The target is holo-[acyl-carrier-protein] synthase from the Parcubacteria group.

Target sequence: MNSVRKNIGFDLVEIARFKKLGKNAPFFKKVFTERERLYCFLYKNPFPHLAGIFAAKEAAAKALGVNKFPFAAIEVRHAPSGKPELWLGGKRIKRVAVSISHTDTAAGAVVIVNGR

Starting binder sequence: MKLSKEELIEELNKLPTDKDSAKELLQYVVDYFGDLTEEEKHIVDNLEKQIESAKDPKALKLIMEVMAEPVLPRIEKQQ

Folding the sequences together gives this model.
């Protein structure tokens, strides 16, 4: 018998972590999809956006209970309203709510998964 | 008269994947903004460079998708 429960994940990431790597770091291709990198690097300062997406992926892994980080397998996109969404295999994960926020120095994300 | 975000999505899905269509879409987005901030000017400049440097239709389609909806949250409706 499956019970309905909420799985929650949270992650907080230092923006400087990404600044230190530099924009050409191989790490970015390993963690971020091409779409995500294109989105972030449109901005003059891409690092808050990279950190936010990274935090969302980490929070998603925690909320979904995945032992491995499915970084490139899960894609963060933005709805027309600007609200973040999680996508897997070209399809939006509808049972997931995502919130991303940042200060000048850190980005954080919360992911909530409905147990259905 | 400006298209709604939903109408813009529908038009994006109909556009052929070529540089002329991408430039036309970008020009529509620029006109939608009206008075661009410095950040928005930077974003537009980068989009222009990405369109011109796109090597194949797959790369160009990705640029067009990223431009129109989830990546340009700074676009405010001026309606």
């Amino acid at each position: 018998m499956n019970s309905v429960r909420k799985n929650i994940g949270f992650d907080l990431v230092e923006i400087a972590r990404f600044k230190k790597l530099g924009k050409n770091a191989p790490f970015f291709k390993k963690v971020f999809t091409e779409r995500e990198r294109l989105y972030c690097f449109l901005y003059k300062n891409p690092f808050p956006h990279l950190a936010g997406i990274f935090a969302a992926k980490e929070a998603a892994a925690k909320a979904l209970g995945v032992n491995k980080f499915p970084f490139a397998a899960i894609e963060v996109r933005h709805a027309p309203s600007g609200k973040p969404e999680l996508w897997l295999g070209g399809k939006r994960i509808k049972r997931v709510a995502v919130s991303i926020s940042h200060t000048d120095t850190a980005a954080g994300a919360v992911v909530i998964v409905n147990g259905r | 008269m400006k298209l709604s975000k939903e109408e813009l999505i529908e038009e994006l899905n109909k556009l052929p994947t070529d540089k002329d269509s991408a430039k036309e879409l970008l020009q529509y987005v620029v006109d939608y903004f009206g008075d661009l901030t410095e950040e928005e000017k930077h974003i537009v400049d980068n989009l222009e460079k990405q369109i011109e440097s796109a090597k194949d239709p797959k790369a160009l389609k990705l640029i067009m998708e990223v431009m129109a909806e989830p990546v340009l949250p700074r676009i405010e409706k001026q309606q």

All structures and binding outcomes described here are computational predictions, and none has been measured.

Round 1 tests H42Q/I43F in the binder's third helix, where H42 rests against target K44 and I43 against target L42 and Y43. The variant is predicted to bind more loosely than the starting design, the running best so far. It has no reliable pose. The phenyl ring may crowd the site, but the two mutations cannot be separated.

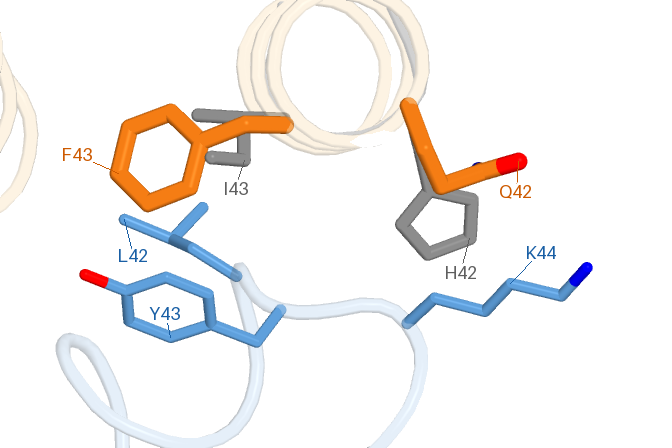
I43F and H42Q beside target L42, Y43 and K44, with old side chains gray, new ones orange and target residues blue. Throughout, dashed lines are the polar contacts of just the one model drawn; the text goes by what most predictions agree on, which may be fewer bonds.

Round 2 introduces Q50H/P73F. Binder Q50 lies against target L38, while P73, in the fourth helix, has no steady partner. Against the running best, predicted binding is far weaker. The model cannot place the binder with confidence, so contacts offer no explanation.

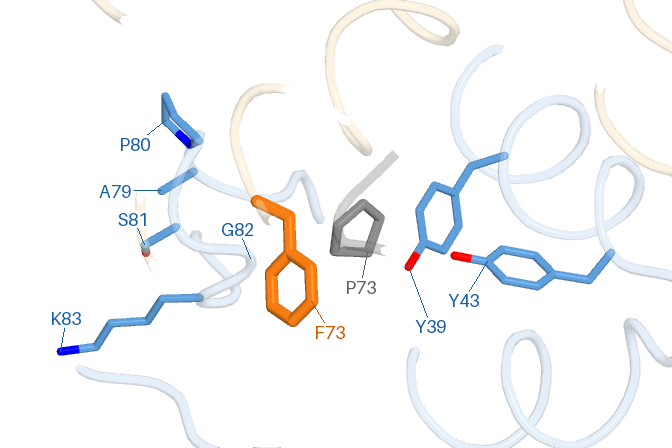
P73F overlaid on the earlier pose, near target P80, S81 and G82.

In round 3, I43L/E65W/P70T alters the binder's contacts with target L42 and Y43 (I43), its salt bridge to target R35 (E65) and its contact with target H78 (P70). The change is predicted to be strongly destabilizing for binding. No dependable pose emerges; losing the acid that pairs with the arginine is one plausible cause.

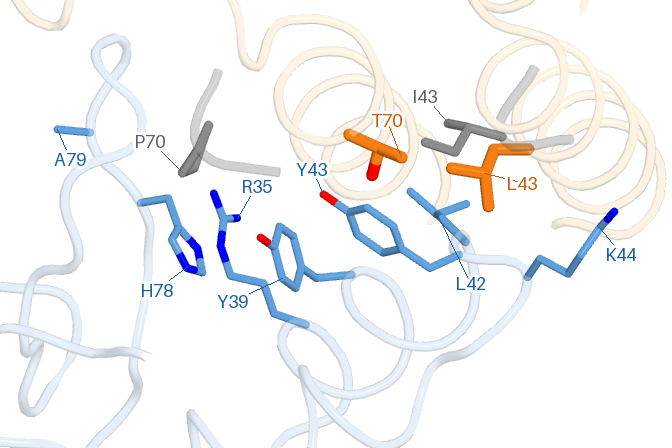
P70T and I43L overlaid on the earlier pose, near target Y39, L42, Y43 and H78.

Round 4 evaluates E39N/H42Y/L62Y. Binder E39 grazes target Y43, H42 meets target K44, and L62 sits against E34, R35 and L38 of the target helix. The result is a far looser predicted binder than the running best. Its placement is uncertain, though tyrosine may be too bulky for the leucine's site.

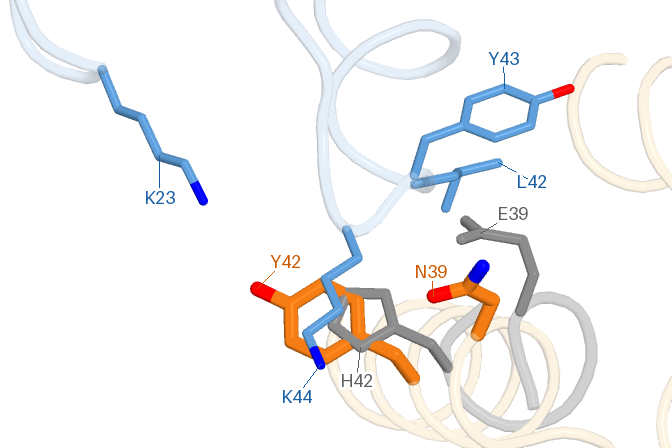
H42Y and E39N near target L42, Y43 and K44.

Round 5 makes N46V/A59K. Binder N46 touches target L42 and hydrogen-bonds to the backbone of target F41 and L42, while A59 has no consistent contact. Modelled binding is stronger than for the running best, and both mutations are carried forward. V46 gives up the hydrogen bonds but stays against the leucine, and K59 forms a salt bridge with target E34. Binder L72 also reaches target P80, while P70 leaves target H78 and V71 leaves target Y39. The new charge pair and a better nonpolar match may both contribute.

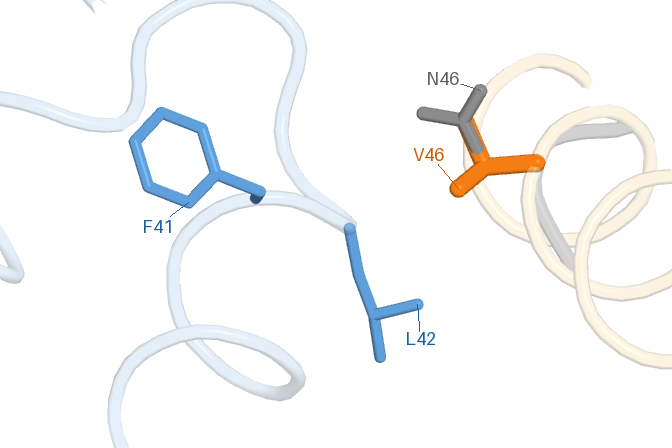
N46V beside target F41 and L42.

Round 6 applies I43N/L47R to two binder residues that cover target L42, with I43 also reaching target Y43. The predicted effect on binding is strongly destabilizing. No trustworthy pose is found. Polar and charged groups probably make poor substitutes on this hydrophobic patch.

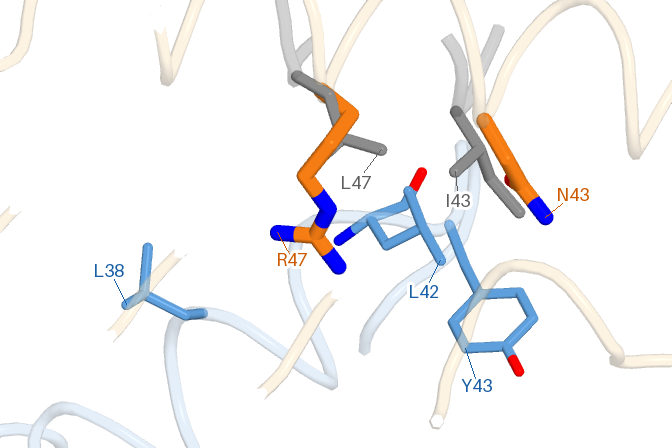
I43N and L47R near target L38, L42 and Y43.

Round 7 examines K59L/P73A, where binder K59 pairs with target E34 and P73 now touches target S81. This variant is expected to bind far more loosely than the running best. Its pose is unresolved, but leucine cannot form the salt bridge, which may account for the loss.

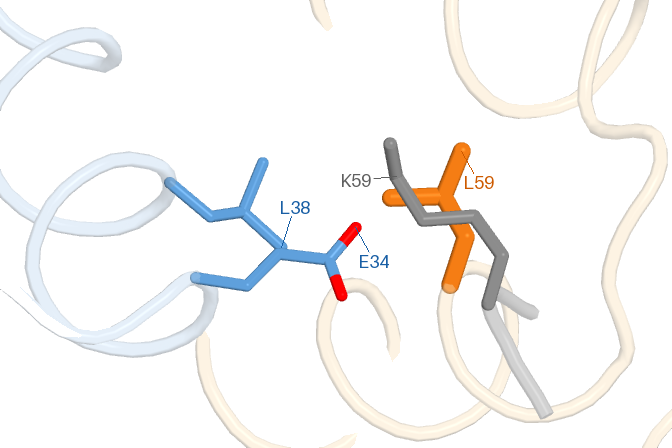
K59L overlaid on the earlier pose, beside target E34 and L38.

Round 8 combines E24Q/L47T/E76W. Binder E24, in the second helix, has no steady target contact, L47 rests on target L42, and E76 only brushes the target loop at P80 and S81. Predicted binding is far stronger, and this variant becomes the running best. W76 lies against target P80, T47 keeps only a marginal contact, and Q24 still has no partner. Binder P70 gains target Y39, while I43 loses target Y43 and I63 loses target L38. An aromatic face suits a proline ring, making tryptophan the likeliest contributor, although it is not tested alone.

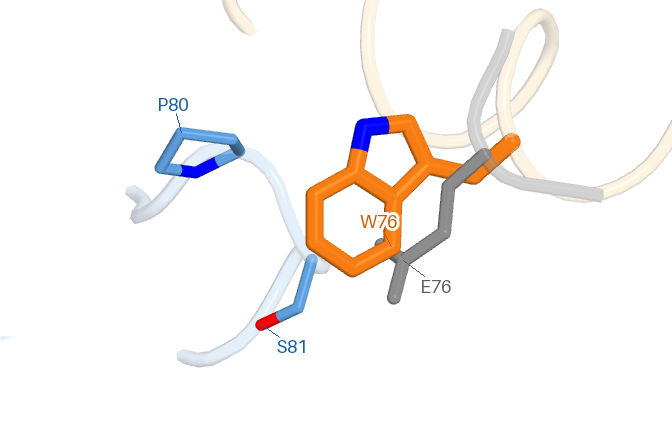
E76W beside target P80 and S81.

In round 9, L72M/P73A changes binder residues along the same loop: L72 touches target P80, and P73 touches target S81 and G82. The pair is predicted to stabilize binding and is carried forward. M72 keeps the proline contact, and A73 makes a backbone-to-backbone hydrogen bond with target P80, plausibly because alanine has the amide hydrogen that proline lacks. Binder E69 gains a hydrogen bond to the backbone of target H78, I43 regains target Y43, K59 reaches target L38, and P70 leaves target Y39. Since P73A also appeared in round 7, that loss more likely reflects K59L, though the surrounding sequence differs.

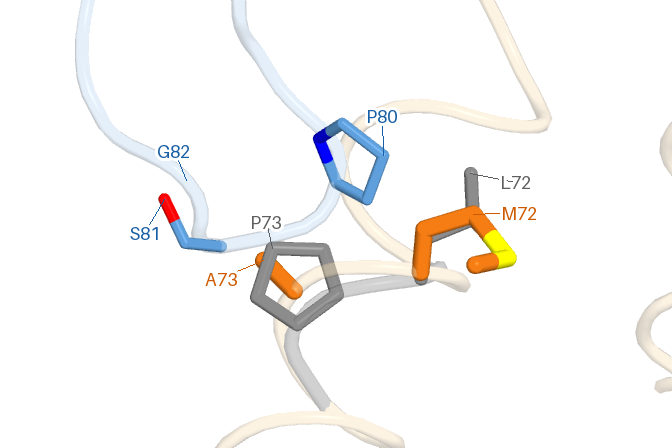
P73A and L72M beside target P80, S81 and G82.

Round 10 tests H42N/E65D/E69A. Binder H42 lies against target Y43 and K44, and both glutamates form salt bridges with target R35. E69 also touches target Y39 and hydrogen-bonds to the side chain and backbone of H78, on a target strand. The resulting binder is modelled as far looser than the running best. N42 stays on target K44 and hydrogen-bonds to the backbone of target L42, and D65 keeps its salt bridge, but A69 merely touches target H78. Binder K59 also leaves target L38. Dismantling the polar network around E69 is the most likely cause.

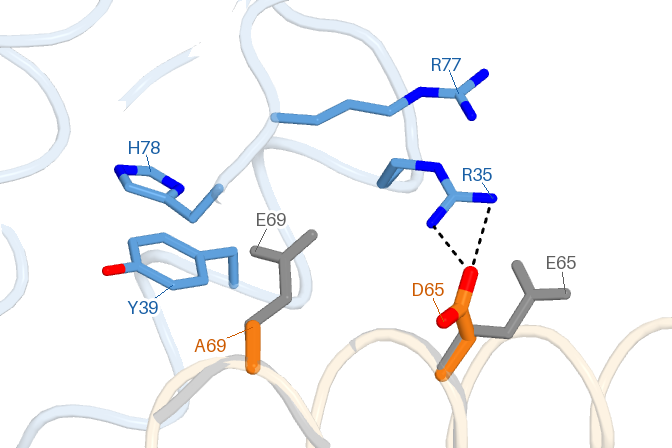
E69A and E65D near target R35, Y39 and H78.

Round 11 makes E38D/V44L at third-helix binder positions with no steady target contact. Predicted binding is roughly equivalent, and the running best stands. D38 skims target K44, L44 finds no partner, and binder K59 slips off target L38. Conservative changes at the margin of the interface appear to matter little.

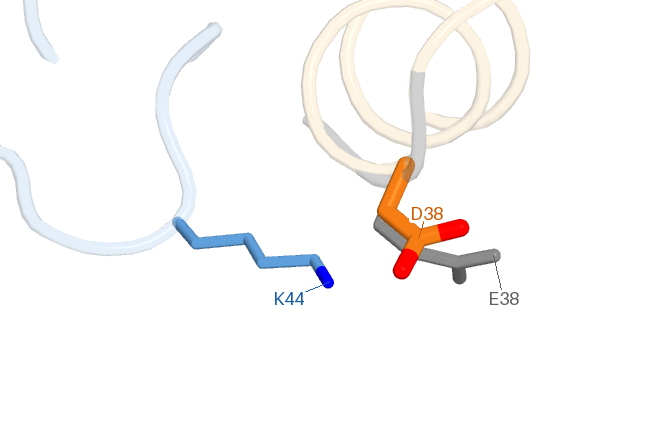
E38D near target K44.

Round 12 introduces E39P/E65K, where binder E39 now rests on target Y43 and E65 pairs with target R35. The change is computed to be strongly destabilizing for binding. The pose cannot be assigned reliably. Lysine should repel the arginine, and proline may disturb the third helix.

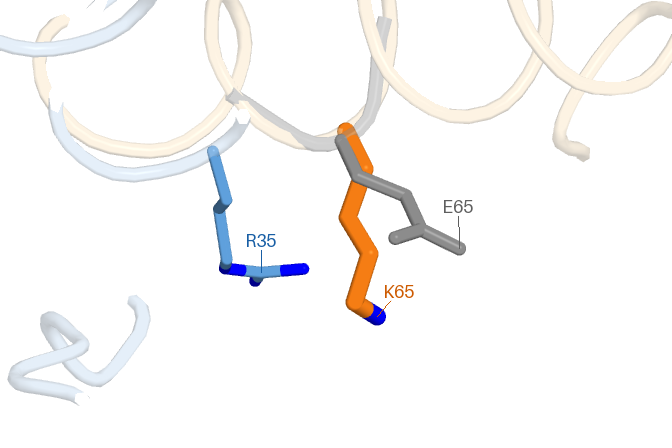
E65K beside target R35.

Round 13 evaluates I43T/M67L. Binder I43 covers target L42 and Y43, and M67 just reaches target L42. The variant is a far looser predicted binder than the running best. No convincing pose is obtained. Threonine keeps the branching of isoleucine but offers less nonpolar surface, which may be the problem.

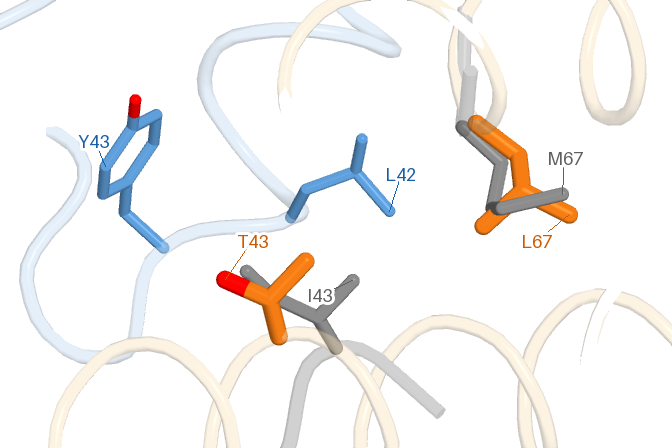
I43T and M67L near target L42 and Y43.

In round 14, E39N/E69A replaces the binder glutamate on target Y43 and the one linking target R35, Y39 and H78. Relative to the running best, expected binding is far weaker. N39 only grazes target K44, A69 has faint contact with target Y39 and H78, and binder I43 loses target Y43. Together with round 10, this points to the importance of E69, although E39N may add to the loss.

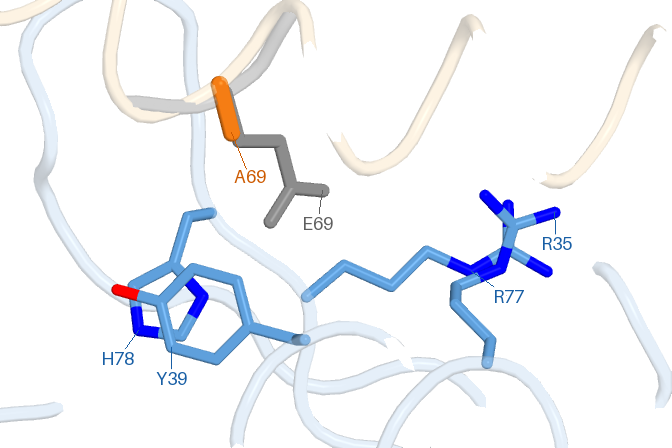
E69A near target R35, Y39 and H78.

Round 15 applies K59Q/E65Y/P70Y. Binder K59 and E65 form salt bridges with target E34 and R35 respectively, and P70 now sits on target L42. These mutations are predicted to destabilize binding greatly. Q59 hydrogen-bonds to target E34, Y65 leans on target R35, and Y70 touches target Y43. Binder E69 loses its salt bridge, its contact with target Y39 and its side-chain hydrogen bond to target H78. Neutral contacts apparently do not compensate for the lost charge pairs.

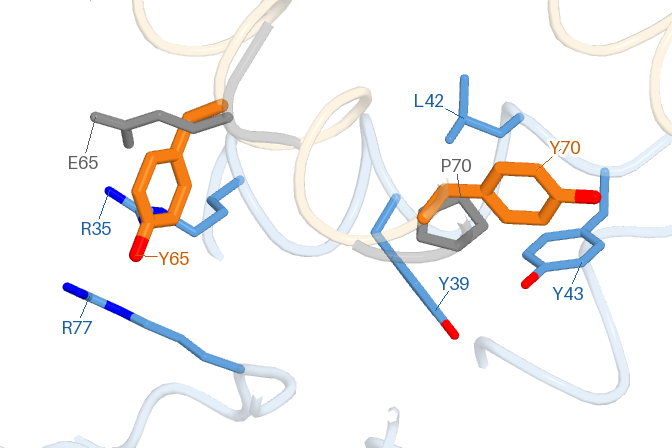
P70Y and E65Y near target R35, Y39, L42 and Y43.

Round 16 examines E65M/A73P, where binder E65 pairs with target R35 and A73 hydrogen-bonds to the backbone of target P80. The variant is predicted to bind more loosely than the running best. M65 touches the arginine without a salt bridge, and P73 returns to target S81 and G82 without the hydrogen bond. Binder P70 gains target Y39, while I43 loses target Y43 and K59 loses target L38. Either missing polar interaction could explain the decline.

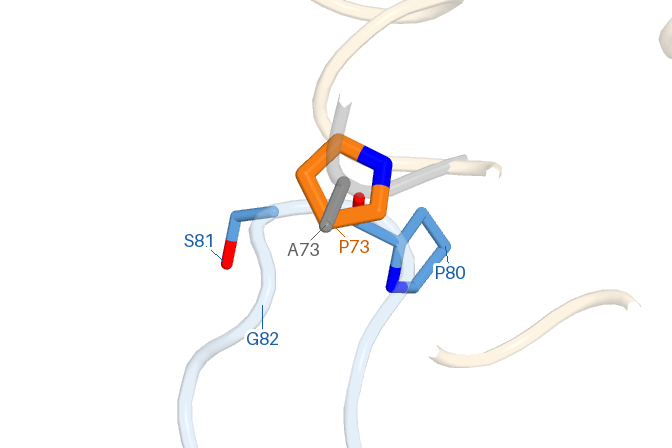
A73P beside target P80, S81 and G82.

Round 17 makes E39D/V66I. Binder E39 touches target Y43, and V66 nestles among target R35, L38, Y39 and L42. Computed binding is far weaker than for the running best. D39 has no lasting contact. I66 keeps the valine's neighbors, but binder E69 loses target Y39 and its hydrogen bonds to target H78. The shorter acid may fall short of the tyrosine, and the larger isoleucine may nudge the fourth helix out of position.

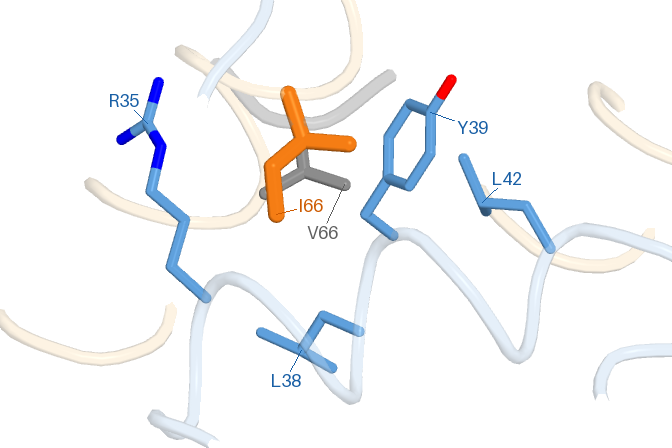
V66I among target R35, L38, Y39 and L42.

Round 18 tests E39I/L62M/A73V. Binder E39 lies on target Y43, L62 meets target E34, R35 and L38, and A73 bonds to the backbone of target P80. The predicted effect on binding is strongly destabilizing. With no credible pose, contacts cannot show which mutation is responsible.

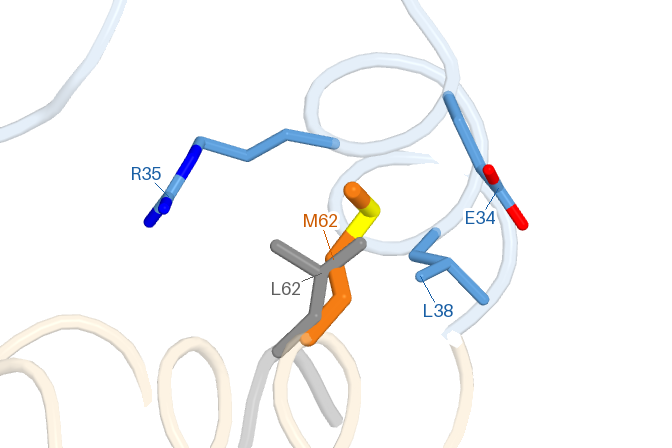
L62M beside target E34, R35 and L38.

The best design overall comes from round 9 and carries E24Q/N46V/L47T/A59K/L72M/P73A/E76W. It is predicted to bind far more strongly than the starting design, and its interface is modelled with confidence.

Final binder sequence: MKLSKEELIEELNKLPTDKDSAKQLLQYVVDYFGDLTEEEKHIVDVTEKQIESAKDPKKLKLIMEVMAEPVMARIWKQQ

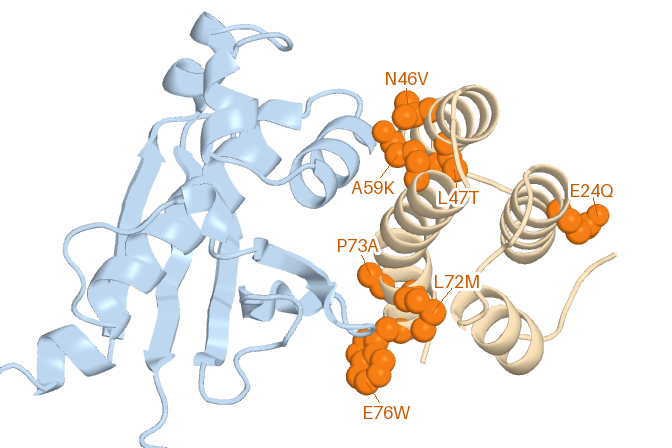
The final complex, with the target pale blue, the binder pale orange and side chains that differ from the start as orange spheres.

The predictions favor a closely fitted nonpolar center, with binder I43, V46, L62, V66 and P70 covering target L38, Y39, L42 and Y43, and E39 and H42 lining the edge at target Y43 and K44. Around it, they favor complementary charges: lysine at binder position 59 for target E34, and glutamates at 65 and 69 for target R35, with E69 also hydrogen-bonding to target H78. At target P80, they favor tryptophan at binder position 76, methionine at 72 and a small residue with a free backbone amide at 73.

Because every round changes several residues, these preferences remain inferences. The predictions argue against removing or reversing those charges, truncating E69, replacing I43 or E39, and adding bulk at binder positions 62, 66 or 70.